The starting design is a 79-residue minibinder that sits against the strands of FabZ, a bacterial 3-hydroxyacyl-[acyl-carrier-protein] dehydratase.

Target: MSVMETREIKQYIPHRYPFLLVDRVIAMEKHKSLIAIKNITANEPFFMGHFPVRPIMPGVLIIESLAQSAGILIVKSLNLPEYHKEIYFFAGVDNARFKRIVEPGDQLVLEIKVLKSGRLWKFEGEAKVEGKLACRAEFITIKDK

Starting binder: GKELRDRFWSVIFGLDALPPETRQAILAYLNLPGGIAMFERMRDLLVDLRENDRETYQEHLDFHSPEDAAVIEEVVAEN

Co-folded model of the target and the binder:
Amino acid sequence: MSVMETREIKQYIPHRYPFLLVDRVIAMEKHKSLIAIKNITANEPFFMGHFPVRPIMPGVLIIESLAQSAGILIVKSLNLPEYHKEIYFFAGVDNARFKRIVEPGDQLVLEIKVLKSGRLWKFEGEAKVEGKLACRAEFITIKDK
Amino acid sequence: GKELRDRFWSVIFGLDALPPETRQAILAYLNLPGGIAMFERMRDLLVDLRENDRETYQEHLDFHSPEDAAVIEEVVAEN
């Protein structure tokens, strides 16, 4: 059961094909946590270069999926309106661990927890495939102006 | 320049933890005009924080190691 589908997500974050990396939000607790999904298909544009003979999702794009999920949580927690103009920059990552490759046919389950909020937000993110950890990281965003 | 911009992105995205070929591919992408424009926007944000929101600026530096924070300060100082 989804809380937000793709059309709705696009109303709250500015990312678009080929850099929109969240398909649906399936659970959310404002100010605390969010669970989202991204289906990884053979048609993802980043597989063109990574790698021609074996499609593997780049680790940095797994973290970007987590960051976009956190962006949704920020805007919904702050009750920002549809098509708001606030910009939150990804401003750092720490303790990044990549435990499993992610490939076509996988569904990323993107789990976000808020560690701190303010003009700077801090998150813990975990991306899982079939319940197994693919990536874990802490990261921060900072509001532009 | 390009060298400082590459070091900045390596700090922000944690690129030193990646295989060298993956890191170079990401940096090559970030050196296209869109990535350079994004760098300039982030530098301007950081300059504004230093001048007008010192608490947030320090909080950002504190997230990073001392070595990585020095790169951020160098980017802001070149403004």

The binder's first helix meets target residues Phe90 to Val93, its third covers Phe89 and Ile142, and its fourth lies over Ile140. No binding was measured; every structure and outcome here is computed. Each variant is built on the running best and compared with it. Changed residues always belong to the binder, and the residues they touch to the target.

Does changing isoleucine 26 to threonine, aspartate 53 to serine and glutamate 59 to serine leave affinity intact? Ile26 touches Val60, while Asp53 and Glu59 form salt bridges with Arg119 and Lys116.

Prediction: No, affinity drops, and no reliable pose emerges. Losing the charge pairs may be responsible, but the changes cannot be separated.

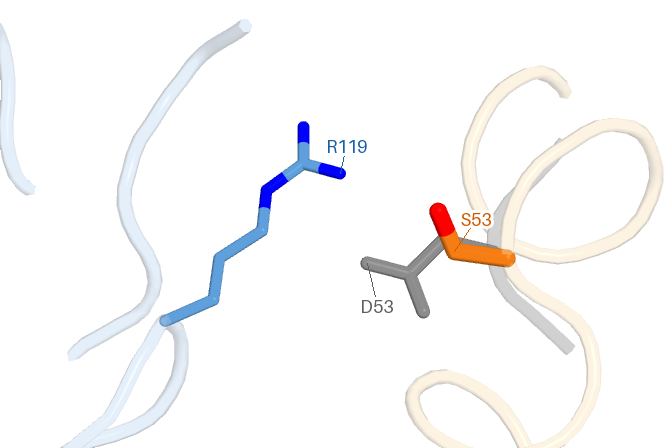
Aspartate 53 to serine near target Arg119, overlaid on the earlier pose, with the old side chain gray, the new one orange and the target blue. Here and below, any dashes link polar atoms that lie close in one sampled model; the text follows the consensus of the predictions, so the two can differ.

Is binding better after changing histidine 64 to valine? This loop histidine hydrogen bonds to the backbone of Ala91.

Prediction: No, it's worse, and the binder's placement becomes uncertain. Valine's side chain cannot hydrogen bond, which probably costs an anchor.

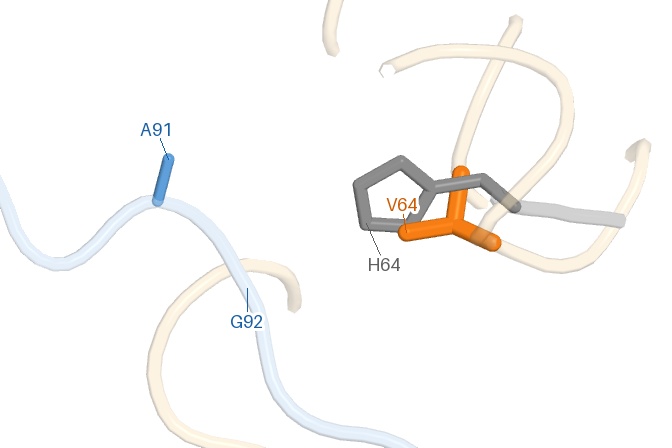
Histidine 64 to valine, with target Ala91 and Gly92.

Does changing tyrosine 29 to arginine increase binding, decrease it or leave it unchanged? Tyr29, in the second helix, has no consistent target contact.

Prediction: Binding increases. Arginine only grazes Phe19, too little to explain the gain. This variant becomes the running best.

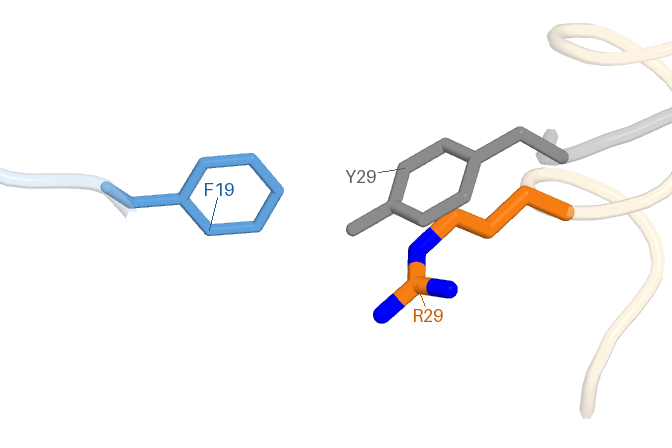
Tyrosine 29 to arginine, with target Phe19.

Does affinity survive changing glycine 14 to phenylalanine? This loop glycine just brushes Val93.

Prediction: No, affinity drops. The ring rests on Val93 and Ala96, and binder Phe63 gains contact with Glu138. Despite that extra packing, the loop may need glycine's small size or backbone freedom.

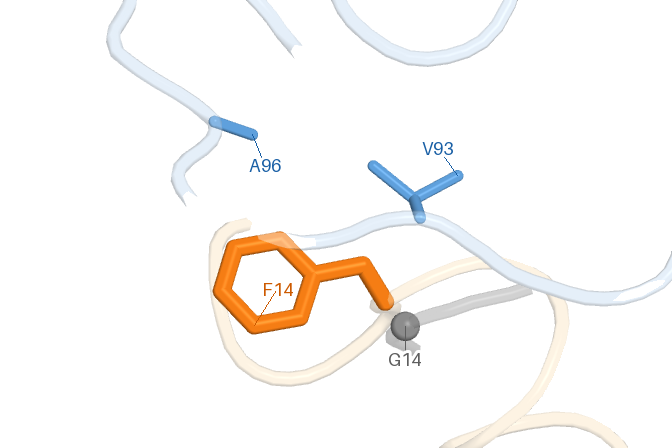
Glycine 14 to phenylalanine, with target Val93 and Ala96.

Is binding better after changing threonine 22 to glutamate, isoleucine 26 to threonine and glycine 34 to alanine? Of these, only Ile26 steadily touches the target, at Val60.

Prediction: Better, yes. Glu22 lies against Pro58 and Val60 and hydrogen bonds to the Gly59 and Val60 backbone, a natural partner for a carboxylate. Thr26 only skims Val60, and Ala34 makes no lasting contact. The new bonds plausibly help, though no change is isolated. All three carry forward.

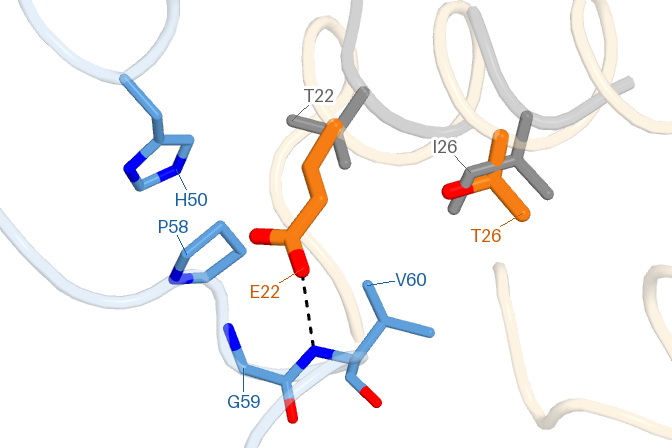
Threonine 22 to glutamate and isoleucine 26 to threonine, with target His50, Pro58, Gly59 and Val60.

What happens to binding on changing aspartate 48 to alanine, leucine 49 to glutamine and glutamate 59 to lysine? Asp48 pairs with Arg119, Glu59 pairs with Lys116, and Leu49 nestles against Arg119 and Ile142.

Prediction: It decreases sharply, leaving no dependable pose. Removing acids and adding lysine probably suits this positively charged patch poorly, and leucine's hydrophobic surface goes too.

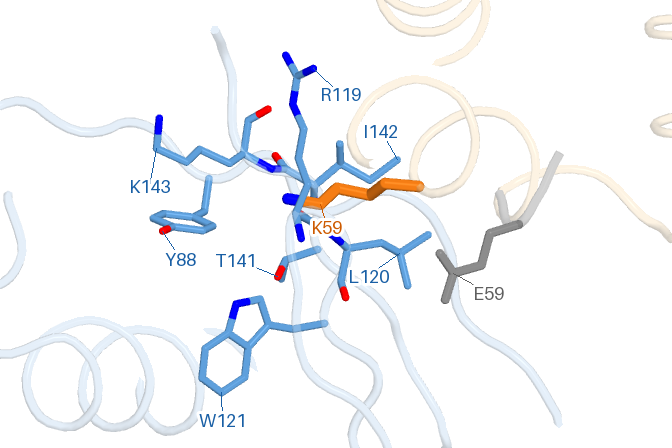
Glutamate 59 to lysine, overlaid on the earlier pose, with target residues including Arg119, Leu120 and Ile142.

Is affinity intact after changing phenylalanine 13 to tyrosine, aspartate 48 to glutamate and phenylalanine 63 to leucine? Phe13 touches Phe90, Asp48 pairs with Arg119, and Phe63 covers Gly92 to Asp94, Lys122, Phe139 and Ile140.

Prediction: No, it drops steeply. Tyr13 and Glu48 keep their partners, but Leu63 reaches only Leu120, Lys122 and Ile140. Binder His60 loses its packing against Ala91, and His64 its hydrogen bond there. Losing the broad ring at 63 is a likely, unproven cause.

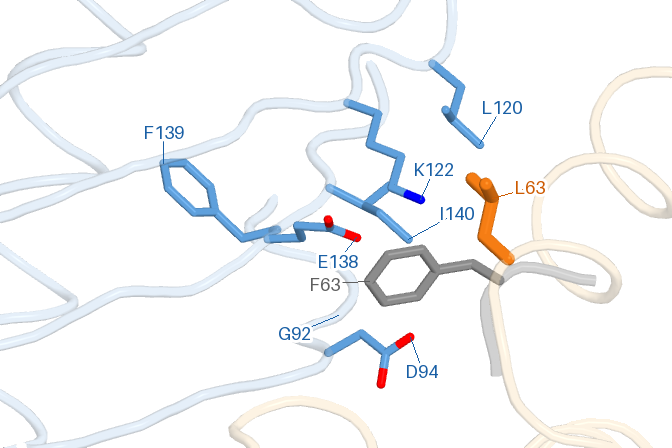
Phenylalanine 63 to leucine, with target residues including Gly92, Leu120, Lys122 and Ile140.

Is binding better after changing leucine 18 to methionine, leucine 49 to methionine and aspartate 53 to asparagine? Leu18 touches Gly59, Val60 and Phe98, Leu49 touches Arg119 and Ile142, and Asp53 pairs with Arg119.

Prediction: No, it's much worse, with no trustworthy pose. Asparagine lacks the charge for a salt bridge, and flexible methionines may fit less snugly.

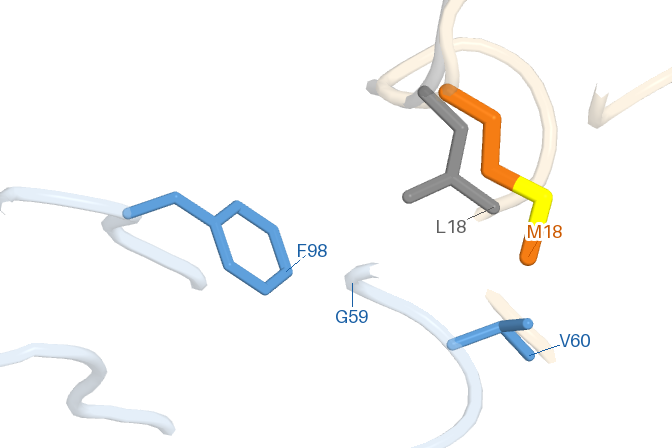
Leucine 18 to methionine, overlaid on the earlier pose, with target Gly59, Val60 and Phe98.

Does changing isoleucine 12 to serine raise binding, lower it or make no difference? Ile12 sits against Phe90 and Ala91, and its backbone hydrogen bonds to Val93's.

Prediction: It lowers binding greatly. Ser12 bonds through its backbone to Gly92 and Val93, but the hydrophobic packing disappears, as do binder His60's packing and His64's hydrogen bond at Ala91. Backbone bonds apparently cannot replace isoleucine's bulk.

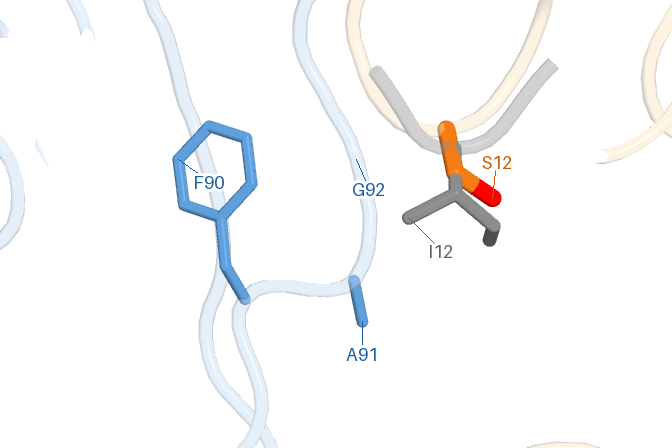
Isoleucine 12 to serine, with target Phe90, Ala91 and Gly92.

Does changing glycine 14 to tryptophan preserve affinity? The glycine has only glancing contact with Val93.

Prediction: No, affinity falls a long way. Tryptophan reaches Val93 and Ala96, while binder His60 loses its packing against Ala91. As with phenylalanine, the ring may disturb the loop.

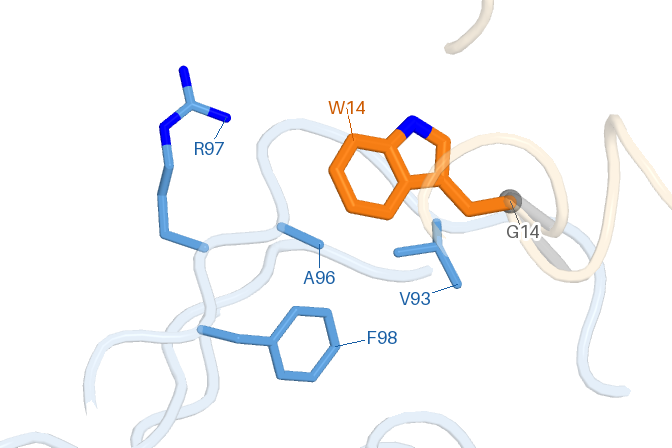
Glycine 14 to tryptophan, with target Val93, Ala96, Arg97 and Phe98.

Is binding better after changing leucine 49 to phenylalanine? This third-helix leucine rests on Arg119 and Ile142.

Prediction: No, it's far worse. Phe49 keeps the same neighbors, and binder Asp48 switches from Arg119 to Lys145. The ring may be too bulky, but the contacts don't explain so large a loss.

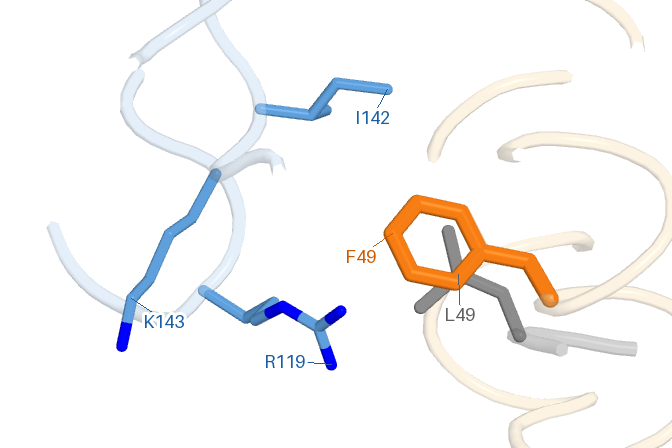
Leucine 49 to phenylalanine, with target Arg119, Ile142 and Lys143.

How does binding respond to changing phenylalanine 13 to asparagine, leucine 49 to isoleucine and phenylalanine 63 to methionine? Phe13 meets Phe90, Leu49 meets Arg119 and Ile142, and Phe63 spans the strands around Gly92 and Ile140.

Prediction: It decreases heavily, and the binder shifts. Asn13 only brushes Phe90 and Val93, Ile49 keeps just Ile142, and Met63 touches Lys116, Leu120 and Ile140. Binder Asp48 also loses its salt bridge. Thinner packing across several sites probably loosens the fit.

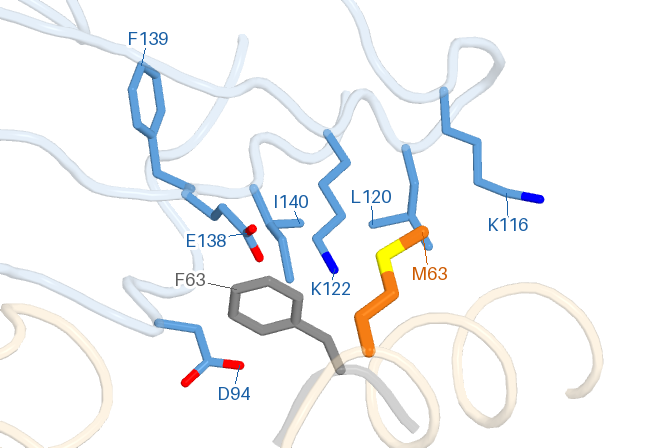
Phenylalanine 63 to methionine, with target residues including Lys116, Leu120 and Ile140.

Does changing glutamate 21 to arginine leave affinity intact? Glu21, in the second helix, grazes Phe51.

Prediction: Yes, affinity is about the same. Arginine lies against Phe51 without evident benefit, suggesting charge matters little here. The running best keeps glutamate.

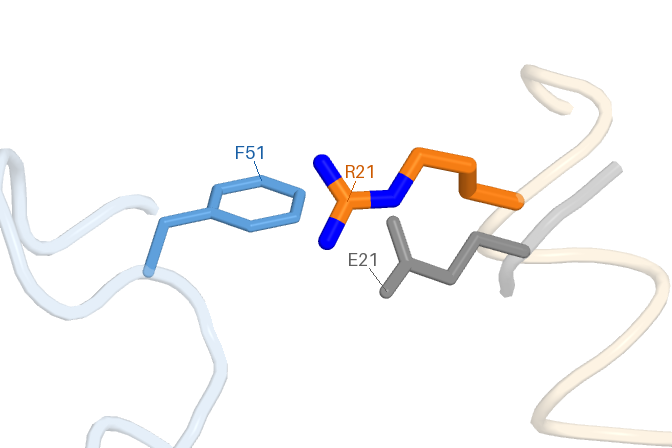
Glutamate 21 to arginine, with target Phe51.

Is binding better after changing glutamate 21 to phenylalanine? The glutamate again offers only that light touch on Phe51.

Prediction: Better, yes. Phe21 settles against His50 and Phe51, and binder Thr56 gains contact with Arg119. An aromatic ring probably matches this aromatic loop better than either charged side chain. This variant becomes the running best.

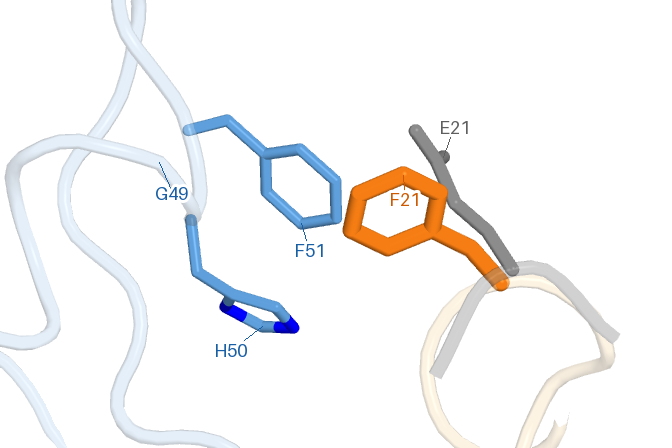
Glutamate 21 to phenylalanine, with target Gly49, His50 and Phe51.

Is binding increased, decreased or unchanged on changing phenylalanine 13 to glutamine, alanine 17 to tyrosine and phenylalanine 63 to aspartate? Phe13 touches Phe90, Ala17 skims Ala96 and Phe98, and Phe63 covers the strands around Gly92 and Ile140.

Prediction: Greatly decreased. Gln13 still meets Phe90, Tyr17 packs and hydrogen bonds around Asp94 and Asn95, and Asp63 forms salt bridges with Lys116 and Lys122. However, binder Ile12 loses its Phe90 packing and Val93 bond, and His64 its Ala91 bond. The new polar contacts seem a poor trade.

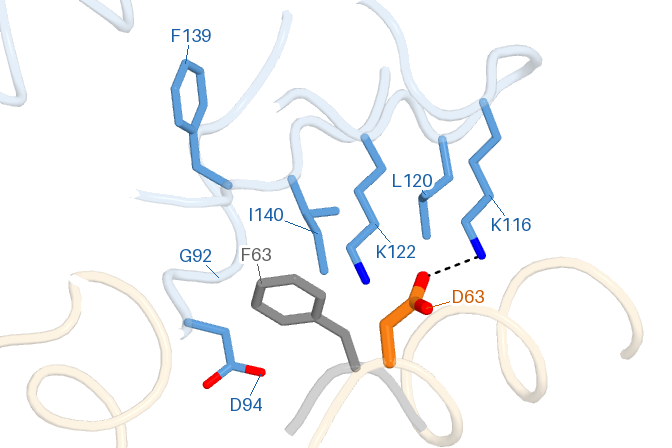
Phenylalanine 63 to aspartate, with target residues including Lys116, Lys122 and Ile140.

Does affinity hold after changing leucine 18 to glycine, aspartate 48 to tyrosine and phenylalanine 63 to leucine? Leu18 touches Gly59, Val60 and Phe98, Asp48 now pairs with Lys145, and Phe63 retains its broad footprint.

Prediction: No, affinity plunges, and no convincing pose appears. Lost hydrophobic bulk and a lost charge pair could both contribute.

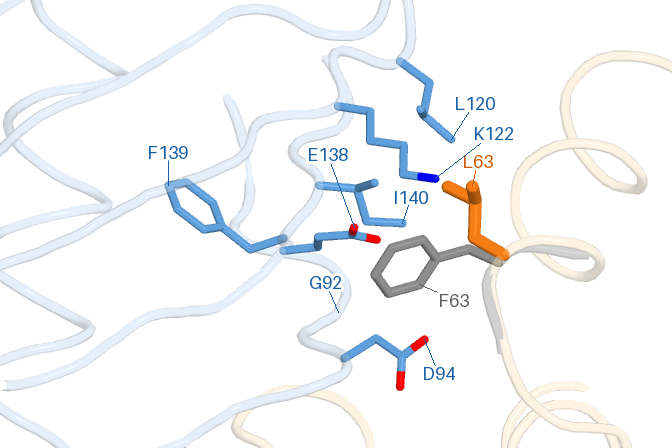
Phenylalanine 63 to leucine, overlaid on the earlier pose, with target residues including Gly92, Lys122 and Ile140.

Is binding better after changing glycine 14 to methionine? Gly14 still only brushes Val93.

Prediction: No, it's much worse. Methionine stretches along Val93 to Ala96, while binder Glu22 loses its bond to the Val60 backbone. Even a flexible side chain fares badly, again suggesting that the loop needs glycine's compactness or freedom.

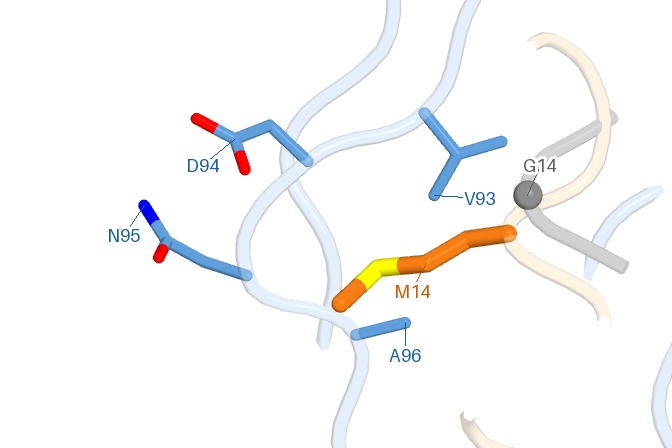
Glycine 14 to methionine, with target Val93, Asp94, Asn95 and Ala96.

The overall best design carries Phe21, Glu22, Thr26, Arg29 and Ala34. It is predicted to bind far better than the start, with a confidently modelled interface.

Final binder: GKELRDRFWSVIFGLDALPPFERQATLARLNLPAGIAMFERMRDLLVDLRENDRETYQEHLDFHSPEDAAVIEEVVAEN

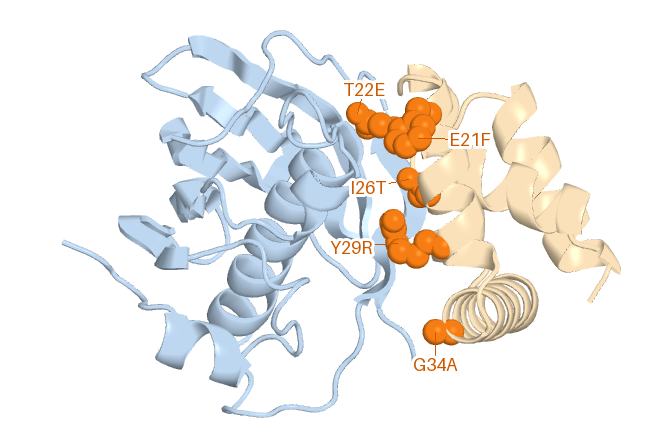
The final complex, with the target pale blue, the binder pale orange and the changed side chains as orange spheres.

The predictions favor a binder that covers the target's strands with well-fitted hydrophobic side chains: isoleucine at 12 against Phe90 and Ala91, leucine at 49 against Ile142, and a histidine at 64 bonding to the Ala91 backbone. Binder Arg41, Met42, Leu45 and His60 also hold this face, though none was varied. Leu18, the rings at 13 and 63, and the acids at 48, 53 and 59 facing target lysines and Arg119 look worth keeping, although they were only changed in combinations.

On the second helix, the predictions favor an aromatic ring at 21 against target His50 and Phe51, probably glutamate at 22 for the Gly59 and Val60 backbone, and arginine at 29 for reasons that remain unclear. They disfavor large side chains at 14, serine at 12, phenylalanine at 49, and extra contacts that come at the expense of the hold on target Phe90 to Val93.